Side-chain changes in a nanobody against a bacterial PDZ domain-containing protein

The starting design is a nanobody modelled with all three CDR loops and part of its framework against a PDZ domain-containing protein from an Acidobacteriota bacterium.

Target sequence, possibly a single domain of the protein: MLTTGYVRHLWLGVGSTVNLADFPDLANALRLGTDRGLMIIETYQNSPASRAGLRGATDVVRVGRRRLPVGGDVILEFQGKAINSAQELASEIDHYKAGDKVTVTVLRGNRKIDIPVTLEEAPRQ

Starting nanobody: QVQLVESVGGLVQPGDSLRLSCAASGPGLQPLNHAWFRQVPGKEREFVSHIILNIKADYADSVEGRFTISRDSAKRTVYLQMNTLAPEDTAAYYCAAAQELDDDDFYESEFDSWGQGTLVTVSS

Computed backbone of the complex, before any changes:
């Protein structure tokens, strides 16, 4: 549907993530059950992610000279499709509409959990 | 570009408490790393405290146990609770922020956004 004056974009409200593929030894060091996925650093307040209970980082670890927030939910799948980058996740979200209920599969600790999320239009900024 | 605004400081007596706030405005998420620095006129600016997200905080030895840094993501604000204030705590207090977590150094050069500073005076 065409709306006046702008293009609407959907979002989950997942902000920053750590792509585990960029840190090949990190999953093993943290004893995660995956070597891929998007580990959530922080979600936007009042967003689909926060309302659905997606969790951000709980700890900070040193990786070389960098400090890396860790311990957040690791996004593995969106609507059953494997997610390997933030760009891929954004692209998959674009197939849906505001109000659509989708399933985000995450690794939380050592458990794989399906979390229902209701998509919304991104806030105008 | 994140903009940082400190609360108004104050004039207090030794032993008093004061809470400073630092509001972050601008698009996107609040910066991950926030810090407070202070400067006595004629001296170098010195580190007071920093916080990463709401999970890791560090303090200068001179304030540990008396000062507490905290972060409120809903309000996009960082606080410095200063208890048991003494005359040596008199200074201009500056909040700072960094978007990236490149290093765990507490040098001024690690922070890319700064507030204007706010004066705290503890009477002698």
């Amino acid at each position: 549907m065409l709306t006046t004056g702008y293009v609407r974009h959907l979002w989950l409200g997942v902000g920053s993530t750590v792509n585990l593929a960029d840190f090949p030894d990190l999953a093993n060091a943290l004893r995660l059950g995956t070597d891929r996925g998007l580990m959530i650093i922080e979600t936007y307040q009042n967003s689909p992610a926060s309302r659905a209970g997606l969790r951000g980082a709980t700890d900070v670890v040193r990786v070389g000279r960098r400090r890396l927030p860790v311990g957040g939910d690791v996004i593995l799948e969106f609507q059953g499709k494997a997610i390997n980058s933030a760009q891929e996740l954004a692209s998959e979200i674009d197939h849906y509409k505001a109000g659509d209920k989708v399933t985000v599969t995450v690794l939380r600790g050592n458990r794989k959990i399906d979390i229902p999320v209701t998509l919304e239009e991104a806030p105008r900024q | 570009q994140v903009q940082l605004v400190e609360s108004v400081g104050g004039l207090v007596q030794p032993g008093d408490s004061l809470r400073l706030s630092c509001a972050a405005s601008g698009p996107g998420l609040q910066p991950l790393n926030h810090a407070w620095f202070r400067q006595v006129p004629g001296k170098e600016r010195e580190f007071v405290s920093h916080i990463i997200l709401n999970i890791k905080a560090d303090y200068a030895d001179s304030v540990e146990g008396r000062f507490t840094i905290s972060r409120d993501s809903a309000k996009r604000t960082v606080y410095l609770q200063m208890n048991t204030l003494a005359p040596e705590d008199t200074a201009a207090y500056y909040c700072a922020a960094a978007q990236e977590l490149d290093d765990d150094d507490f040098y001024e050069s690690e922070f890319d956004s700064w507030g204007q500073g706010t004066l705290v005076t503890v009477s002698s």

Every structure here is a prediction, and every outcome is inferred from those structures without any measurement. Numbering runs sequentially along each chain, with no antibody scheme, and residues belong to the nanobody unless marked as the target's.

CDR2 supplies mostly nonpolar contacts. I55 lies along target A57, T58, D59 and V60, I52 and K56 also meet target V60, and L53 rests on target I41, E42 and P69. In CDR1, L29 covers target G15 and Y44. From the framework, R71 forms a salt bridge and S73 a hydrogen bond with target E42, while A74 touches target Q45. In CDR3, L101 lies against target R67 and P69, pairing backbones with the arginine, and D103 forms a salt bridge with target R65. Each design is made from the template, meaning the best design so far.

The first design carries I55T, replacing the isoleucine that spans target A57 to V60. Predicted binding is greatly reduced, and the template stays. The nanobody can no longer be placed reliably, so there are no new contacts to read. Threonine is probably too small and polar to cover this stretch.

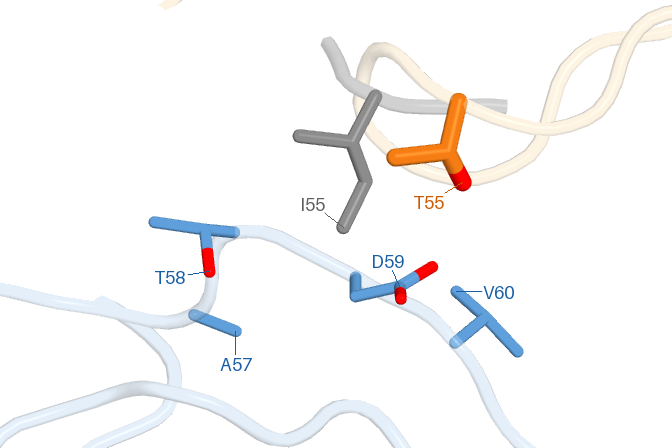
I55T beside target A57, T58, D59 and V60, with the old side chain gray, the new one orange and target residues blue. The close-ups each come from a single predicted structure, whose polar contacts are dashed; the text goes by what most predictions agree on, which may be fewer bonds.

P27R changes a CDR1 proline that has no consistent partner on the target. Predicted binding is essentially unchanged, and the mutation is not kept. The arginine reaches target Q125 and hydrogen-bonds to its backbone, but this residue ends the chain and may be too mobile to offer much.

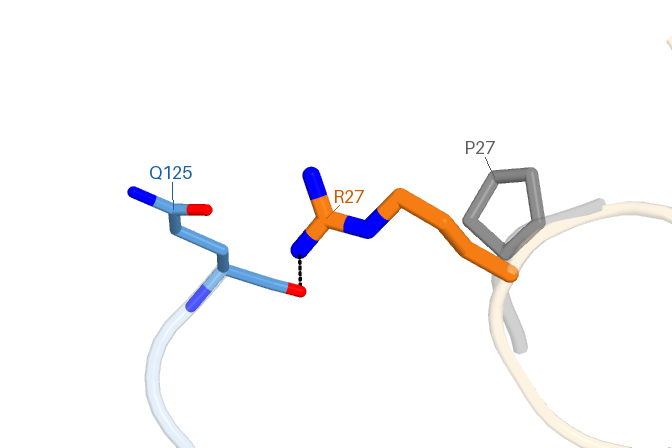
P27R with target Q125.

Next door, G28K puts a lysine in place of a glycine that also lacks a lasting contact. The design ties with the template and is set aside. Lysine finds no steady partner either, which likely explains the tie.

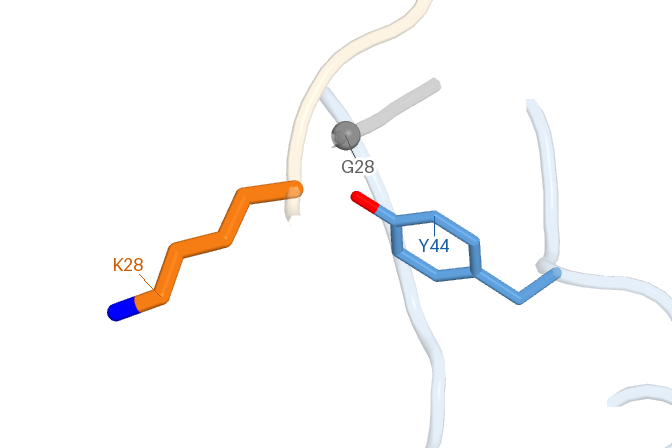
G28K with target Y44.

L32T alters a CDR1 leucine that only grazes target I41 and E42. The mutation is computed to be highly favorable, and this design becomes the template. Threonine itself merely brushes target P69, and the larger changes lie elsewhere. D58 and D104 gain salt bridges with target R67, and E100 gains one with target R66, while L101 stops resting on target R67 and P69. A smaller residue here may let the loops settle so that their acidic groups reach the target's arginines.

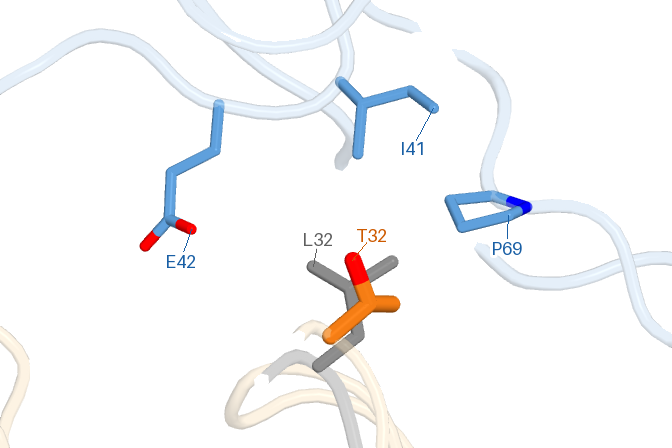
L32T with target I41, E42 and P69.

L29P replaces a leucine that now touches target G15, S16, E42 and Y44, with a hydrogen bond from its backbone to the tyrosine. Predicted binding holds level, and leucine stays. Proline still covers target G15 and Y44, and the G28 backbone takes up a bond to that tyrosine. K56 meets target R67, while S73 loses its bond to target E42. These exchanges appear to cancel.

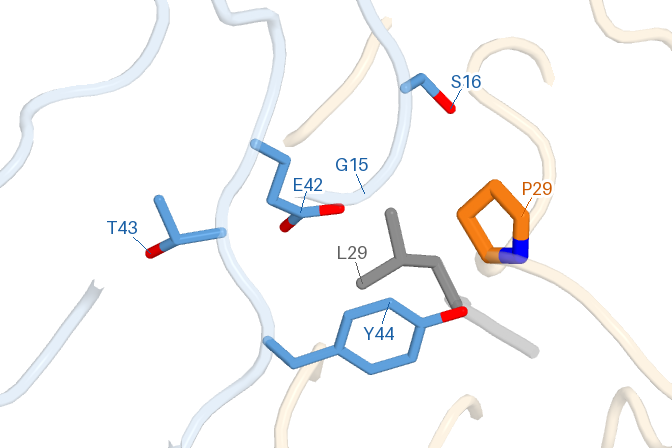
L29P with target G15, S16, E42, T43 and Y44.

L53Y/D102V changes both the leucine on target I41, E42 and P69 and a CDR3 aspartate at the fringe of target R65 and R66. The pair is inferior by the score and is dropped. Tyrosine keeps target I41 and P69, and valine skims target R62 and R65, but the nanobody shifts and L29 loses its packing against target G15, S16 and Y44. The bulky ring is a plausible cause, although neither mutation is tested alone.

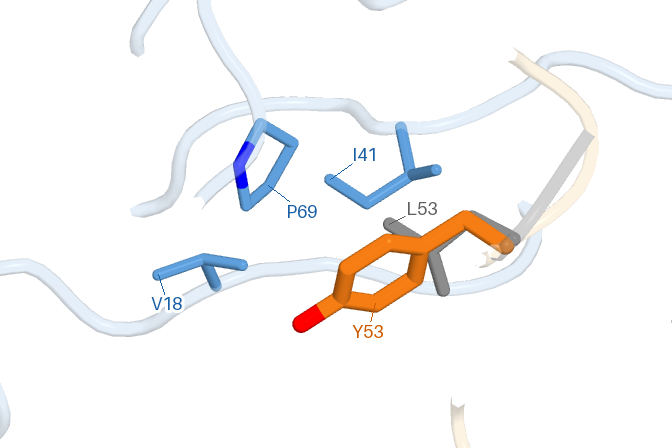
L53Y with target V18, I41 and P69, the old nanobody superimposed on the new pose.

In L29F/E100R, the leucine over target G15 and Y44 becomes aromatic, and the glutamate paired with target R66 reverses charge. Predicted binding is reduced, so the template stands. Phenylalanine retains both of those partners and adds target V14, though S73 loses its bond to target E42. R100 now puts a positive charge beside target R66. Repulsion is the likelier explanation, but the ring may contribute.

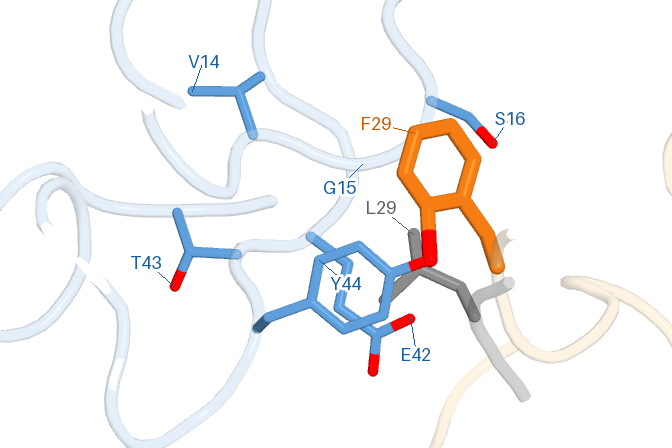
L29F with target V14, G15, S16, E42, T43 and Y44.

D58N neutralizes the CDR2 aspartate that forms a salt bridge with target R67. The computed effect is negligible, and aspartate is retained. Asparagine makes only faint contact, but K56 also ceases to sit close to the like charge of target R67. That relief may offset the lost bridge.

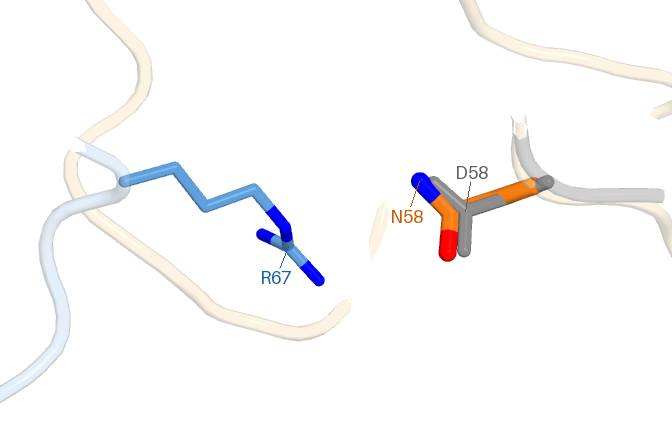
D58N with target R67.

G28L adds a nonpolar side chain where glycine just brushes target Y44. By the score, the design is on a par with the template, which remains. Leucine lies against target W11, Y44 and P123, and Q99 gains a hydrogen bond to target S16 as L29 leaves that serine. The added contacts do not explain the flat result.

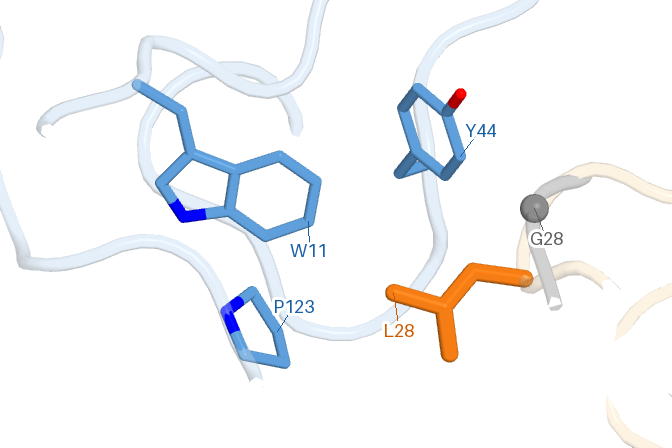
G28L with target W11, Y44 and P123, the old nanobody superimposed on the new pose.

P27N/F106Y changes two marginal residues, the proline near target Q125 and a CDR3 phenylalanine near target R67. Predicted binding is about the same, and neither is carried forward. Asparagine remains marginal, whereas tyrosine leans on and hydrogen-bonds to target R67, and D102 gains a salt bridge with target R66. Such polar contacts may only repay the cost of displacing water.

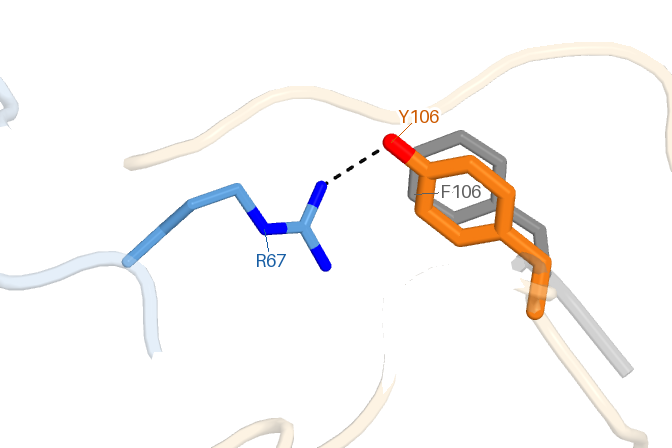
F106Y with target R67.

N33Y/D102E replaces a CDR1 asparagine with no regular contact and lengthens the aspartate that skims target R65 and R66. Predicted binding is improved, and both mutations join L32T in the template. Y33 hydrogen-bonds to the backbone of target R67, and E102 takes over the salt bridge to target R66 from E100. K56 also settles on target V60, and D103 on target R65. Longer reach could help at either position, so the credit cannot be assigned.

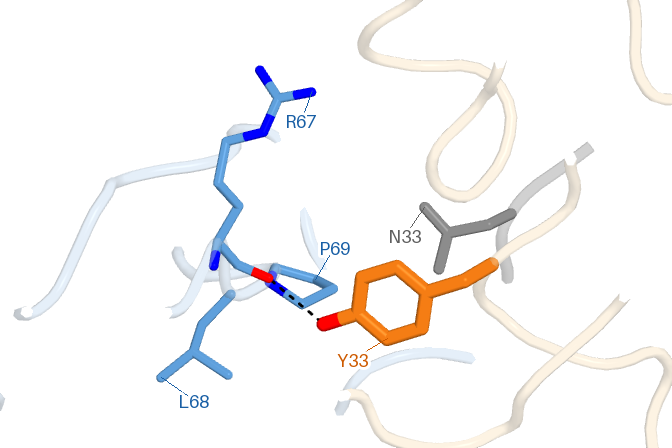
N33Y with target R67, L68 and P69.

I55V/Q99L trims the isoleucine on target A57 to V60 and replaces a CDR3 glutamine that has no stable partner. The combination is computed to be strongly unfavorable and is discarded. Valine keeps target T58 to V60 but misses target A57, and L99 finds no lasting contact. L29 also leaves target S16, and D103 stops packing against target R65. Given the threonine result, the shorter side chain at 55 is the main suspect, though Q99L cannot be cleared.

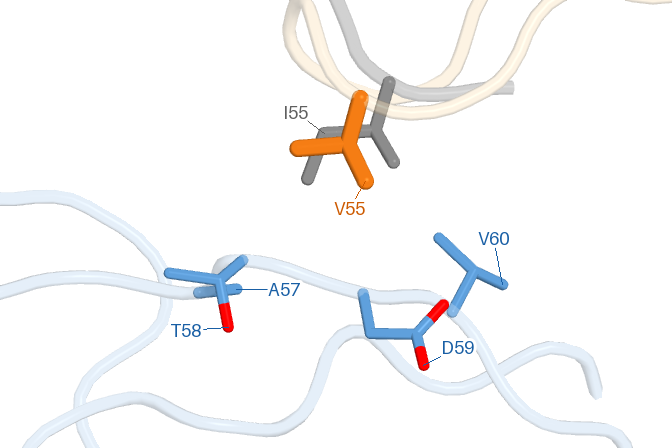
I55V with target A57, T58, D59 and V60.

G28S gives a small polar side chain to the glycine at the edge of target Y44. Predicted binding hardly moves, and glycine stays. Serine touches the tyrosine just as lightly, suggesting that little depends on this side chain.

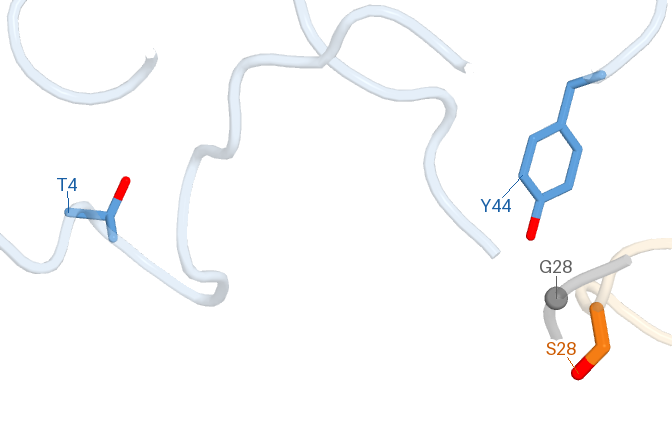
G28S with target T4 and Y44.

I55P puts proline where isoleucine covers target A57 to V60. This design is far inferior by the score and is rejected. No dependable placement of the nanobody emerges. Proline lacks isoleucine's reach and restricts the backbone, so it may both uncover the target surface and distort CDR2.

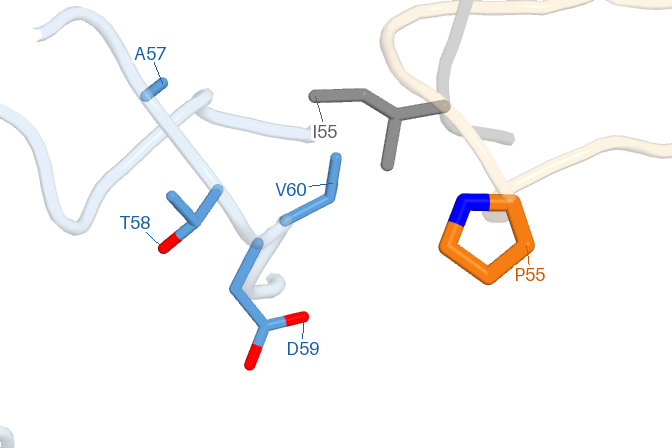
I55P with target A57, T58, D59 and V60.

P27V exchanges a proline that, in the present template, rests on target Q125. The mutation is computed to be neutral and is not adopted. Valine rests on the same residue, apparently an equivalent contact.

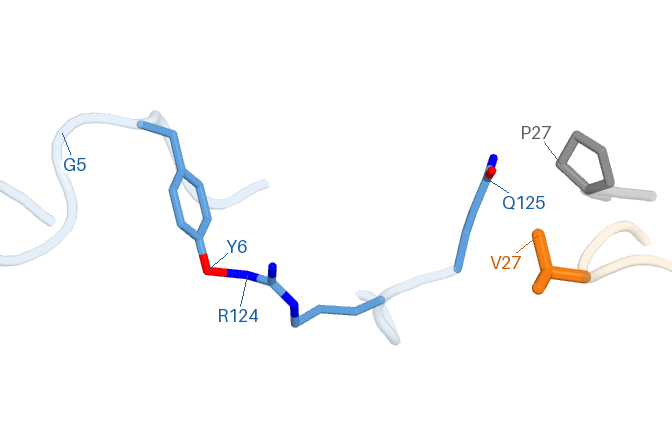
P27V with target G5, Y6, R124 and Q125.

L29P is now made in the template containing Y33 and E102, where leucine still meets target G15, S16, E42 and Y44. Predicted binding is effectively unchanged, and so is the template. Proline keeps target G15 and Y44, while T32 gains contact with target P69. Covering the glycine and tyrosine seems to be enough at this position.

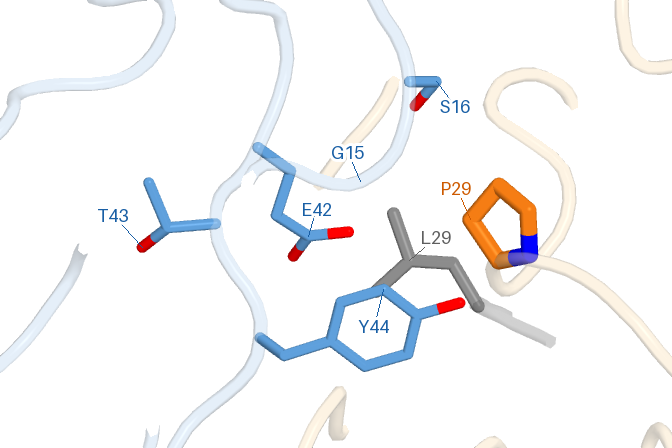
L29P with target G15, S16, E42, T43 and Y44.

P27Y/F106K replaces the proline on target Q125 and the phenylalanine that grazes target R67. The score does not separate this design from the template, so both mutations are left behind. Tyrosine lies on target Q125, and lysine makes no persistent contact, which may be why its positive charge is tolerated.

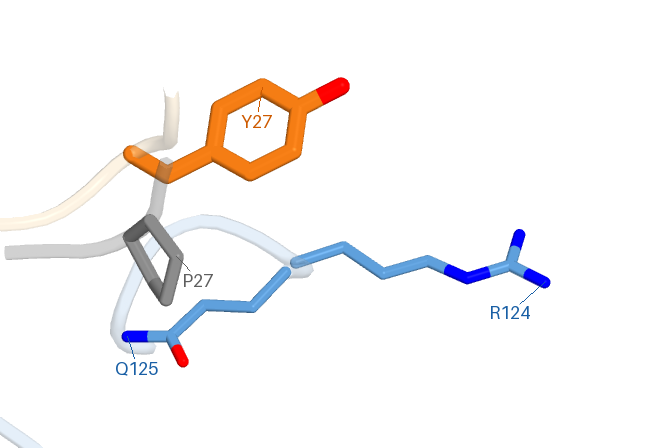
P27Y with target R124 and Q125, the old nanobody superimposed on the new pose.

L101K changes a CDR3 leucine that by now makes only glancing contact with target R66. The design is superior by the score and becomes the template. The backbone of K101 hydrogen-bonds to target R66, and D104 comes to lie against that arginine, while H50 loses a hydrogen bond to target R67. Charge pairing does not explain a gain from lysine near arginines. Because the new bond uses the backbone, a change in how the loop sits is more plausible.

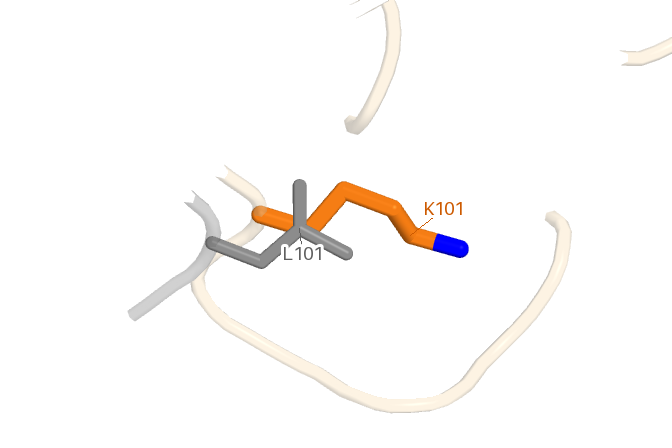
L101K, with no target residue near enough to be drawn.

The best design overall is L32T/N33Y/L101K/D102E. Its predicted binding is greatly improved over the start, and its interface is modelled with confidence.

Final nanobody: QVQLVESVGGLVQPGDSLRLSCAASGPGLQPTYHAWFRQVPGKEREFVSHIILNIKADYADSVEGRFTISRDSAKRTVYLQMNTLAPEDTAAYYCAAAQEKEDDDFYESEFDSWGQGTLVTVSS

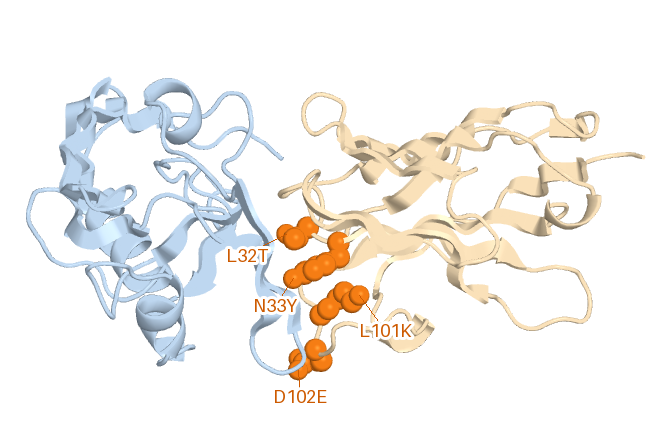
The final complex, with the target pale blue, the nanobody pale orange and side chains that differ from the start as orange spheres.

For this target, the predictions favor an aliphatic CDR2 surface, with I55 along target A57 to V60, I52 on target V60 and R67, and L53 on target I41 and P69. Position 29 suits a nonpolar residue over target G15 and Y44, either leucine or proline, and R71 supplies a positive partner for target E42. The smaller threonine is strongly preferred to leucine at 32, and tyrosine at 33, favored together with glutamate at 102, reaches the backbone of target R67.

The predictions also favor acidic side chains facing the target's arginines, with D103 on target R65 and D104 on target R62 and R67. Lysine is preferred to leucine at 101, where the contact is through the backbone. The charge at 58 appears dispensable, and the substitutions tried at 27, 28 and 106 make little difference. The clearest thing to avoid is a smaller residue at 55. On the weaker evidence of paired mutations, the predictions also discourage a bulky ring at 53 and a positive charge at 100 beside target R66.